# Side-chain swaps in a minibinder against an archaeal PadR regulator

The surface covered by the binder ran across two helices of the target, an archaeal PadR family transcriptional regulator, and onto the neighboring strands and loops. The 84-residue minibinder met it with helices 1 and 4. Every verdict on binding came from a computed assessment of the interface, and the structures were likewise predicted, not measured.

Target sequence: MTNEKNRFCKSPDCCNMKGMLQFLIMFILSKEPMNGSQIADEIGRRRGDKPTPGTIYPALKELSKKHIINSTEEGKQKIYSLTDLGKEGLVECKAWFKQVFGDILQ

Starting binder: GLSKEEIANELFDFMEYLIDKVEKGKMSPSEASSEFINKADSFGYKYSESEIERAAKHNSKKEDAAEFEMLYLADDAIEELKKQ

Predicted complex (target, then binder):
């Protein structure tokens, strides 16, 4: 279970975690601002399967349209950060996640 | 040289850069597609004419067609890198 060398494990075929992508993005950005490839790398580290641009970029754009995240331009990179609205939404998402899944790892 | 993962990240970052320039009116969609194709080629991924044509045709009727064409091209290159 522990990730001693940051080794990624691929998700099993029986586990479809679609629909959790935006929650993961929000949580990752709550730690620090990141560009798109950094977010994708972190999702891959956690899930064992790194999302492609065609999967993650539309999710980032949707979160931006909802004002859950913002972006700034730094050189040739687009840096995403969680807004205050996003932080409030994340608190609610965490509470829901704990309600549904909190005892699975006991 | 760069690892496969580093190349994929470079292509992702470059895709975002190009989409942003198109959205701001600083680059045409066709220029952006050409720039992306050239970047992928510099990393050793050569698009065929049929792949390029399919990406454009597949996304031609979508809202934000230029953006989705870029995503299609990026997915193709990155998915192929994962297989190697």
């Amino acid at each position: 279970m522990t990730n001693e060398k940051n080794r990624f494990c691929k998700s099993p075929d029986c586990c479809n975690m679609k629909g959790m992508l935006q929650f993961l993005i929000m949580f990752i950005l709550s730690k620090e601002p990141m560009n798109g490839s950094q977010i994708a790398d972190e999702i891959g580290r956690r899930r064992g399967d790194k999302p492609t641009p065609g999967t993650i970029y539309p999710a980032l754009k949707e979160l931006s349209k909802k004002h859950i995240i913002n972006s700034t331009e730094e050189g040739k990179q687009k840096i995403y950060s969680l807004t205050d609205l996003g932080k409030e939404g994340l608190v609610e998402c965490k509470a829901w996640f704990k309600q549904v899944f909190g005892d699975i790892l006991q | 040289g760069l690892s496969k993962e580093e190349i994929a990240n470079e292509l992702f970052d470059f895709m975002e850069y190009l989409i942003d320039k198109v959205e701001k009116g600083k680059m045409s969609p066709s220029e952006a597609s050409s720039e992306f194709i050239n970047k992928a080629d510099s990393f050793g991924y050569k698009y065929s004419e049929s792949e390029i044509e399919r990406a454009a045709k597949h996304n031609s009727k979508k809202e934000d067609a230029a953006e989705f064409e870029m995503l299609y091209l990026a997915d193709d290159a990155i998915e192929e890198l994962k297989k190697q």

Each round made one or more swaps in the binder and was compared with the parent sequence, meaning the best design up to that point.

## The contact faces of helices 1 and 4

Round 1 combined E16K/Y17V/E67L. Glu16 had packed on the target's Tyr57 and hydrogen-bonded to its Tyr80, Tyr17 had rested on target Lys76, and Glu67 had touched target Tyr57 and paired with Lys61. The variant ranked far lower and had no reliable pose, so the damage could not be traced to any one swap.

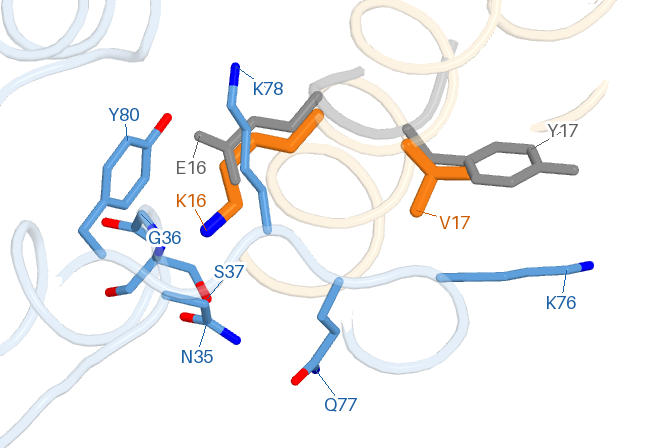
E16K and Y17V laid onto the earlier design's pose near target Lys76 and Tyr80, with old side chains gray, new ones orange and target residues blue. The close-ups each come from a single predicted structure, whose polar contacts are dashed; the description keeps to bonds found in a majority of the models.

Round 2 tried F12L, replacing a ring that lay against the target's Gly36, Ser37, Ala40, Pro53 and Ile56. It underperformed badly in silico. No dependable complex emerged, but leucine was probably too small to cover this patch of mostly short side chains.

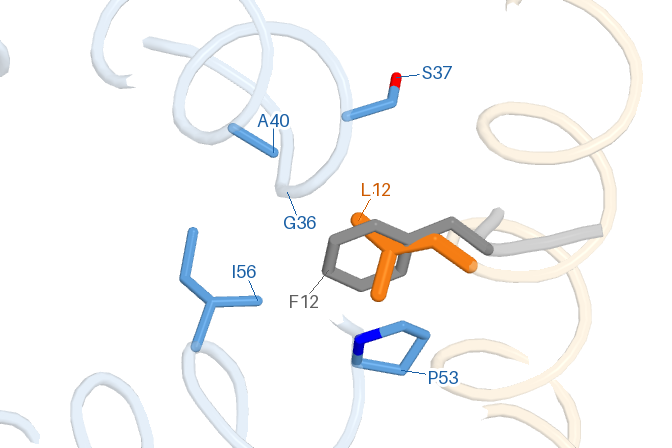
F12L beside target Gly36, Ser37, Ala40, Pro53 and Ile56.

In round 3, I19P changed a residue that packed on target Tyr57. The design ranked lower. Proline only grazed that ring, and although a few hydrogen bonds appeared elsewhere, salt bridges to target Lys61 and Glu73 disappeared. Lost packing and proline's tendency to distort helices were both plausible causes.

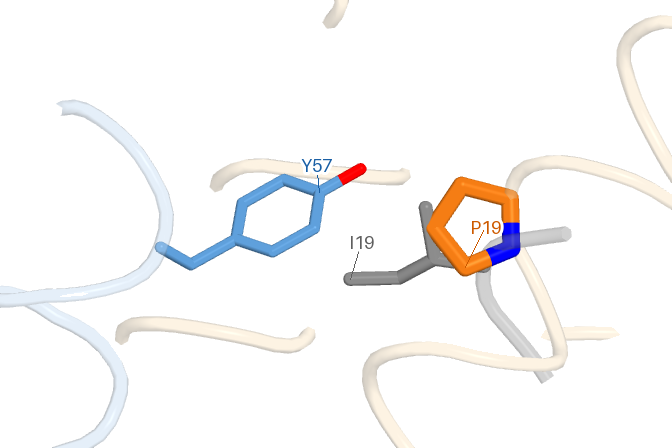
I19P next to target Tyr57.

Round 4 made E79Y, where the glutamate had only brushed target Thr52. The ranking was essentially unchanged, and the parent sequence stayed. Tyrosine found no lasting contact, suggesting that this position contributed little.

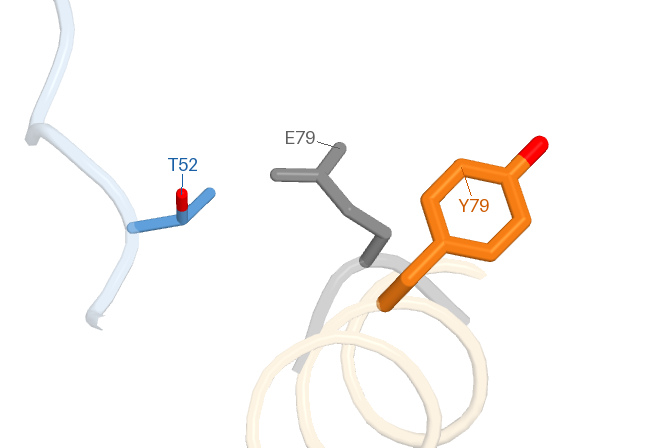
E79Y near target Thr52.

Y17L/D75W/K82A followed in round 5. Tyr17 had leaned on target Lys76, Asp75 had hydrogen-bonded to target Thr52 and the Gly54 backbone, and Lys82 had just reached target Lys50. This combination ranked much lower, with no trustworthy pose. Losing Asp75's hydrogen bonds may have mattered, but that swap was never tested alone.

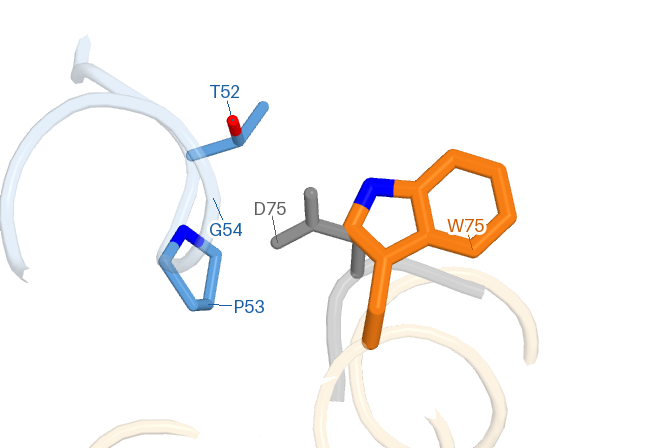
D75W beside target Thr52, Pro53 and Gly54.

## Around the target's Pro53 and Tyr57

Round 6 returned to the isoleucine on target Tyr57 with I19E. The variant underperformed in silico and could not be placed with confidence. Since glutamate and proline both did worse here, the simplest inference was that the target's ring suited a sizable nonpolar neighbor.

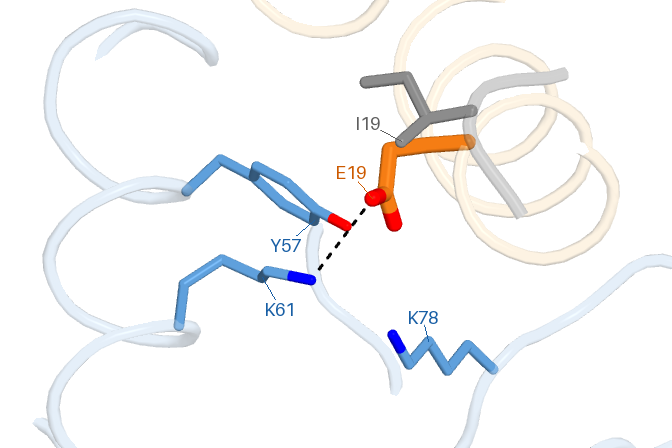
I19E among target Tyr57, Lys61 and Lys78.

Round 7 tested M15L, at a methionine touching target Pro53 and Tyr57. It ranked below the parent sequence, and its pose was uncertain. Leucine is also hydrophobic, so the loss may have reflected shape: it branches where methionine is slender and flexible.

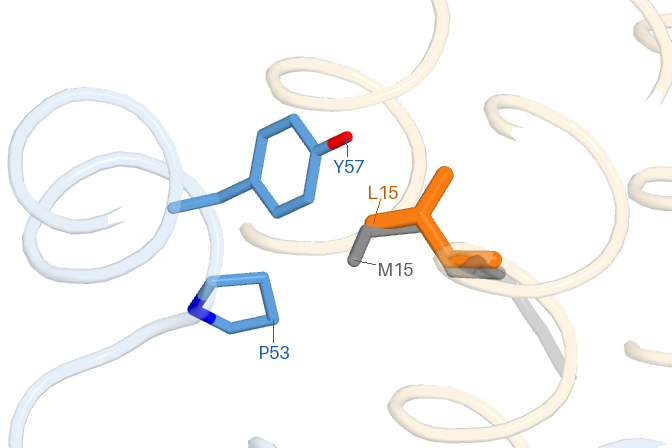
M15L against target Pro53 and Tyr57.

M15K, in round 8, replaced the same contact with those two target rings. The drop in rank was large, again without a reliable pose. Lysine is unbranched like methionine, but it probably brought a charge into a nonpolar spot.

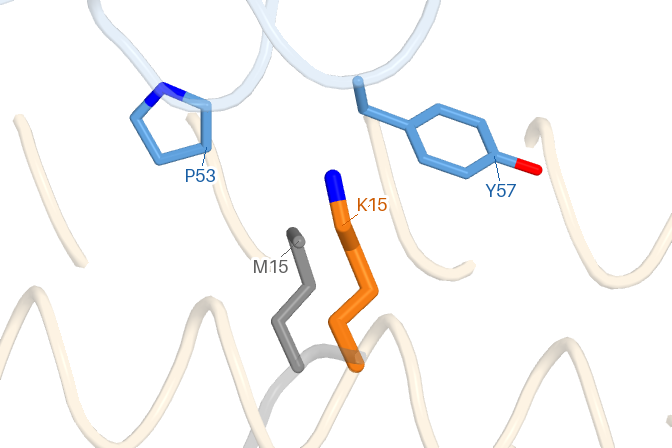
M15K against target Pro53 and Tyr57.

Round 9 introduced L71K on helix 4, where leucine had covered the target's Pro53, Gly54, Tyr57 and Pro58. The design ranked lower. No convincing complex was predicted, though the cost of burying a charge on this patch was a likely explanation.

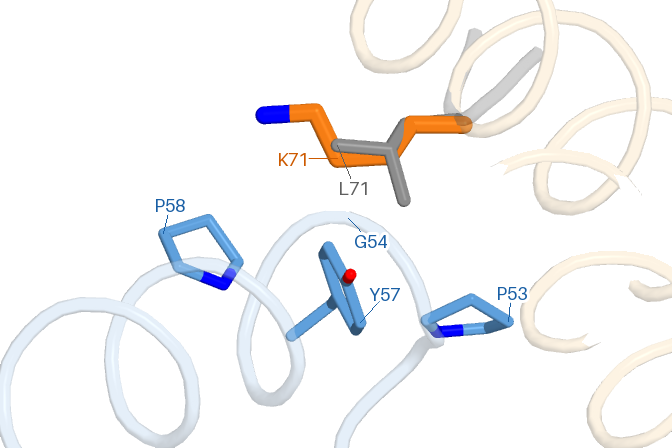
L71K facing target Pro53, Gly54, Tyr57 and Pro58.

## The middle of helix 1 and its neighbors

Round 10 combined D13N/E16D/Y17W. Asp13 had hydrogen-bonded to target Ser37, Glu16 had contacted target Tyr57 and Tyr80, and Tyr17 had packed on target Lys76. The variant outperformed in silico and became the parent sequence. Asn13 bonded to both the side chain and backbone of target Ser37 and touched Asn35, while Asp16 kept the hydrogen bond to target Tyr80. Trp17 spread over the target's Glu73, Lys76 and Gln77, hydrogen-bonding to Glu73. Nearby, binder Asp20 gained a salt bridge to target Lys78. Broader coverage probably helped, but no single swap could take the credit.

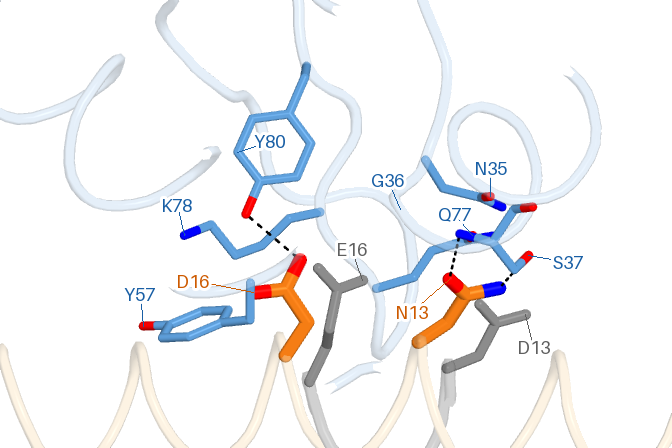
E16D and D13N near target Asn35, Ser37, Tyr57 and Tyr80.

In round 11, D16Y replaced the aspartate that packed on target Tyr57 and Tyr80 and hydrogen-bonded to the latter. This design ranked far higher and was carried forward. Tyr16 packed among the target's Gly36, Pro53, Tyr57, Leu60 and Tyr80, and hydrogen-bonded to the backbone of Pro53 and Tyr57. It apparently filled a largely nonpolar pocket that the acidic residues had left open, with its hydroxyl reaching the main chain.

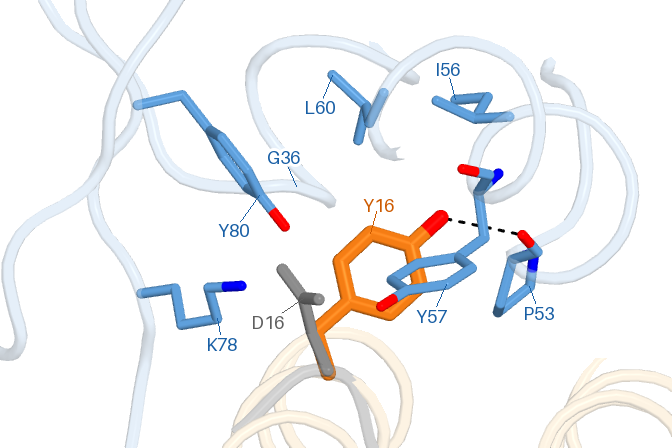
D16Y among target Gly36, Pro53, Tyr57, Leu60 and Tyr80.

Round 12 tried Y16F/E23R/L71V. Tyr16 had occupied that pocket, Glu23 had hydrogen-bonded to target Tyr57 and paired with Lys61, and Leu71 had covered target Pro53, Gly54 and Tyr57. Together the swaps underperformed in silico. Phe16 still packed but lacked the backbone hydrogen bonds, Arg23 lost the salt bridge and scarcely met target Tyr57, and Val71 kept leucine's partners. The missing polar contacts were likely suspects, though their shares could not be separated.

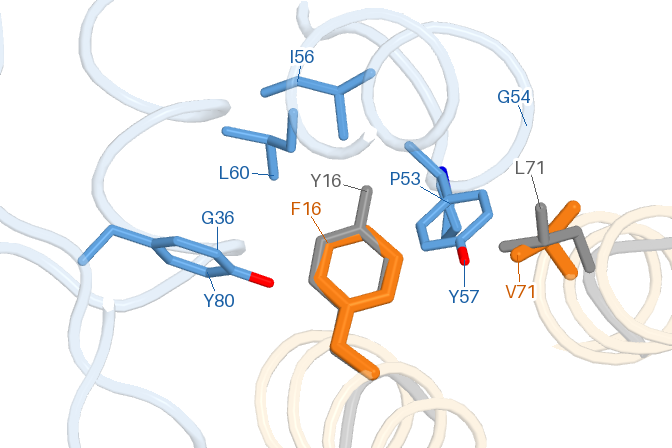
Y16F and L71V around target Pro53, Gly54, Tyr57, Leu60 and Tyr80.

Round 13 made F12Y, adding a hydroxyl to the ring on target Gly36, Ser37, Ala40, Thr52, Pro53 and Ile56. It ranked far lower. Tyrosine touched the same residues, so the contacts did not explain the fall. Perhaps the snug site had no room or partner for a hydroxyl.

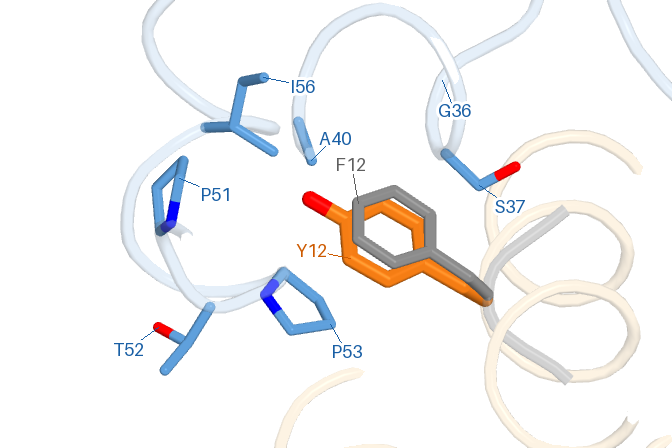
F12Y beside target Gly36, Ser37, Ala40, Thr52, Pro53 and Ile56.

D20E, in round 14, lengthened an aspartate that formed a salt bridge with target Lys78 and sat near the like-charged Glu73. The variant underperformed by a wide margin and yielded no dependable pose. The charge was preserved, which suggested that reach mattered.

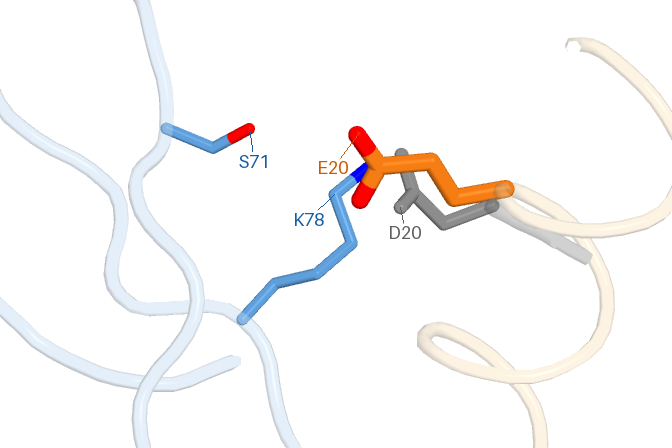
D20E near target Ser71 and Lys78.

Round 15 tested D20N at the same partner of target Lys78. It too ranked far lower, with an unresolved pose. Asparagine kept the size but dropped the charge, so the two rounds implied that the site needed both a short side chain and a negative charge.

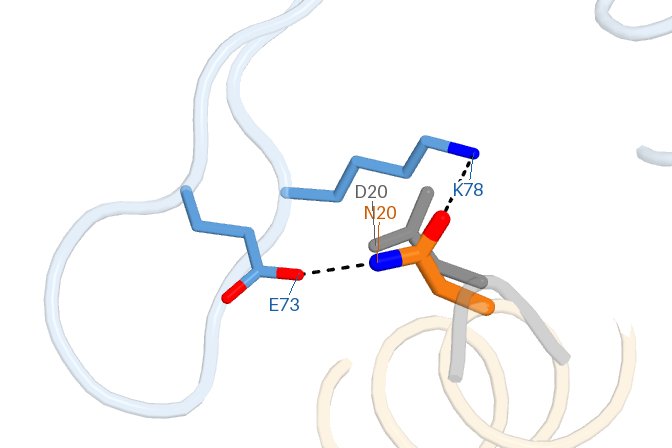
D20N near target Glu73 and Lys78.

## The target's Lys50 loop and the adjoining patch

Round 16 introduced K82W near the end of helix 4, where lysine had made only glancing contact with target Lys50. It ranked higher and became the parent sequence. Trp82 lay along the target's Lys50, Pro51 and Thr52, and binder Glu5 regained a salt bridge to Lys50 that had vanished in round 11. The broad indole probably added useful packing while removing a positive charge beside the target's lysine.

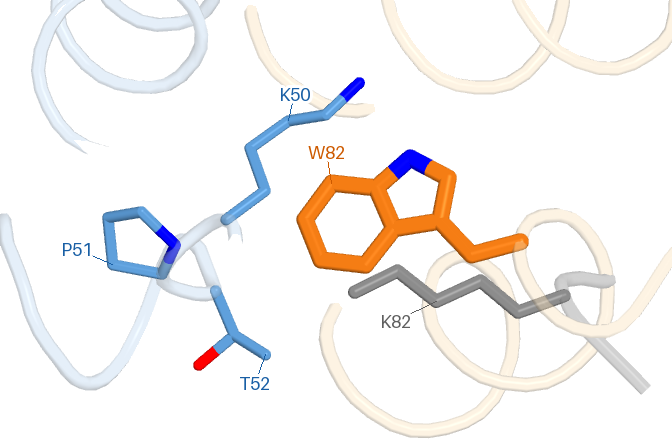
K82W alongside target Lys50, Pro51 and Thr52.

Round 17 made E5N, at the glutamate that paired with target Lys50 but also lay close to Asp41. It ranked about level with the parent sequence and was not kept. Asn5 hardly touched the lysine. Losing an attraction and a repulsion together may have canceled out.

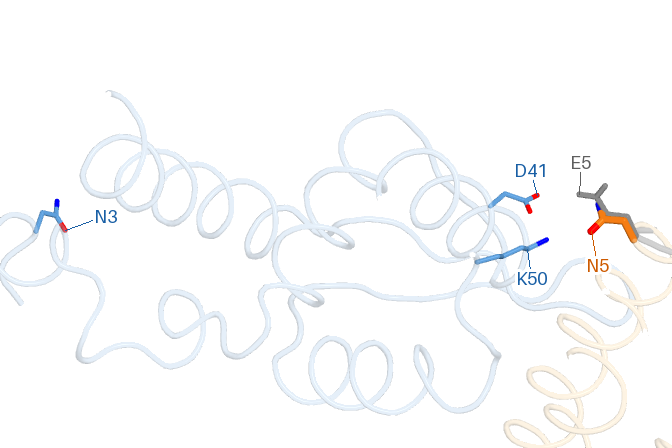
E5N near target Asn3, Asp41 and Lys50.

Round 18 combined F12L/K62H/D64G. Phe12 had covered target Gly36, Ser37, Ala40, Thr52 and Pro53, the loop residue Lys62 had no stable contact, and Asp64 had paired with target Lys61. The variant underperformed heavily in silico. Leu12 reached only target Ser37 and Pro53, neither His62 nor Gly64 held a contact, and binder Tyr16 lost its hydrogen bonds to the target backbone. F12L was the likeliest cause, given round 2, but the other swaps could have contributed.

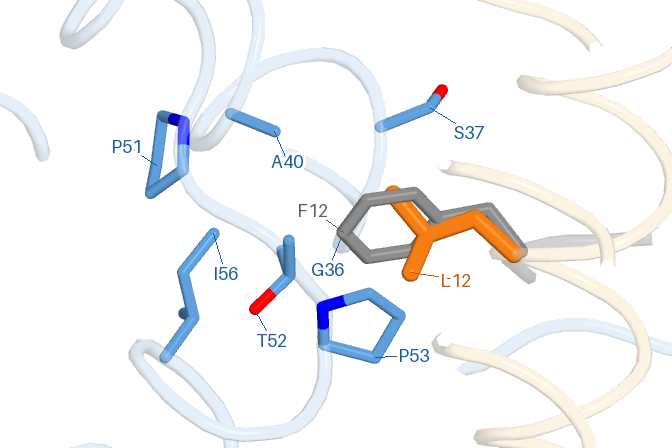
F12L beside target Gly36, Ser37, Ala40, Thr52 and Pro53.

## The interface as a whole

The best design came from round 16 and carried D13N/E16Y/Y17W/K82W relative to the start. It ranked far higher than the starting binder, with a confidently predicted interface.

Final binder: GLSKEEIANELFNFMYWLIDKVEKGKMSPSEASSEFINKADSFGYKYSESEIERAAKHNSKKEDAAEFEMLYLADDAIEELWKQ

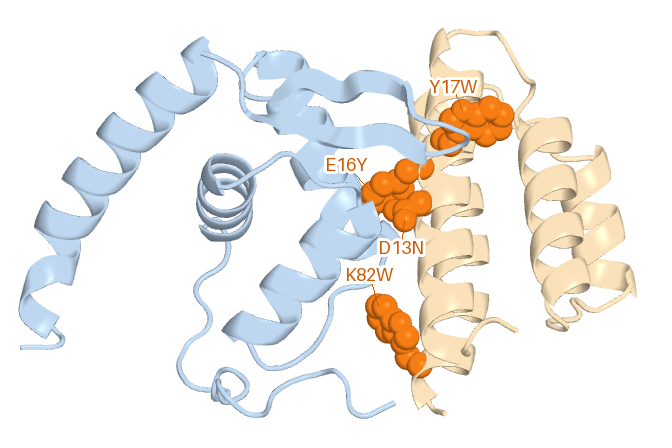
The whole final complex, with the target pale blue, the binder pale orange and side chains that differ from the start as orange spheres.

The predictions favored two aromatic anchors on helix 1: phenylalanine at 12, over the target's Gly36, Ser37, Ala40 and Pro53, and tyrosine at 16, in the pocket by its Tyr57, Leu60 and Tyr80. Around them, they preferred the nonpolar Met15, Ile19 and Leu71, along with Asp20 for target Lys78. Trp82 added coverage of the target's Lys50 loop, while Asn13 and Trp17 were supported only as part of a group.

The favored design also kept Asp75 bonded to target Thr52 and Gly54, and Glu23, Asp64 and Glu67 around target Lys61, although none was tested alone. Binder positions 5 and 79 each tolerated the one swap tried. The changes to avoid, by these predictions, were charges at 15, 19 or 71, proline at 19, and even conservative replacements of Phe12, Met15 or Asp20.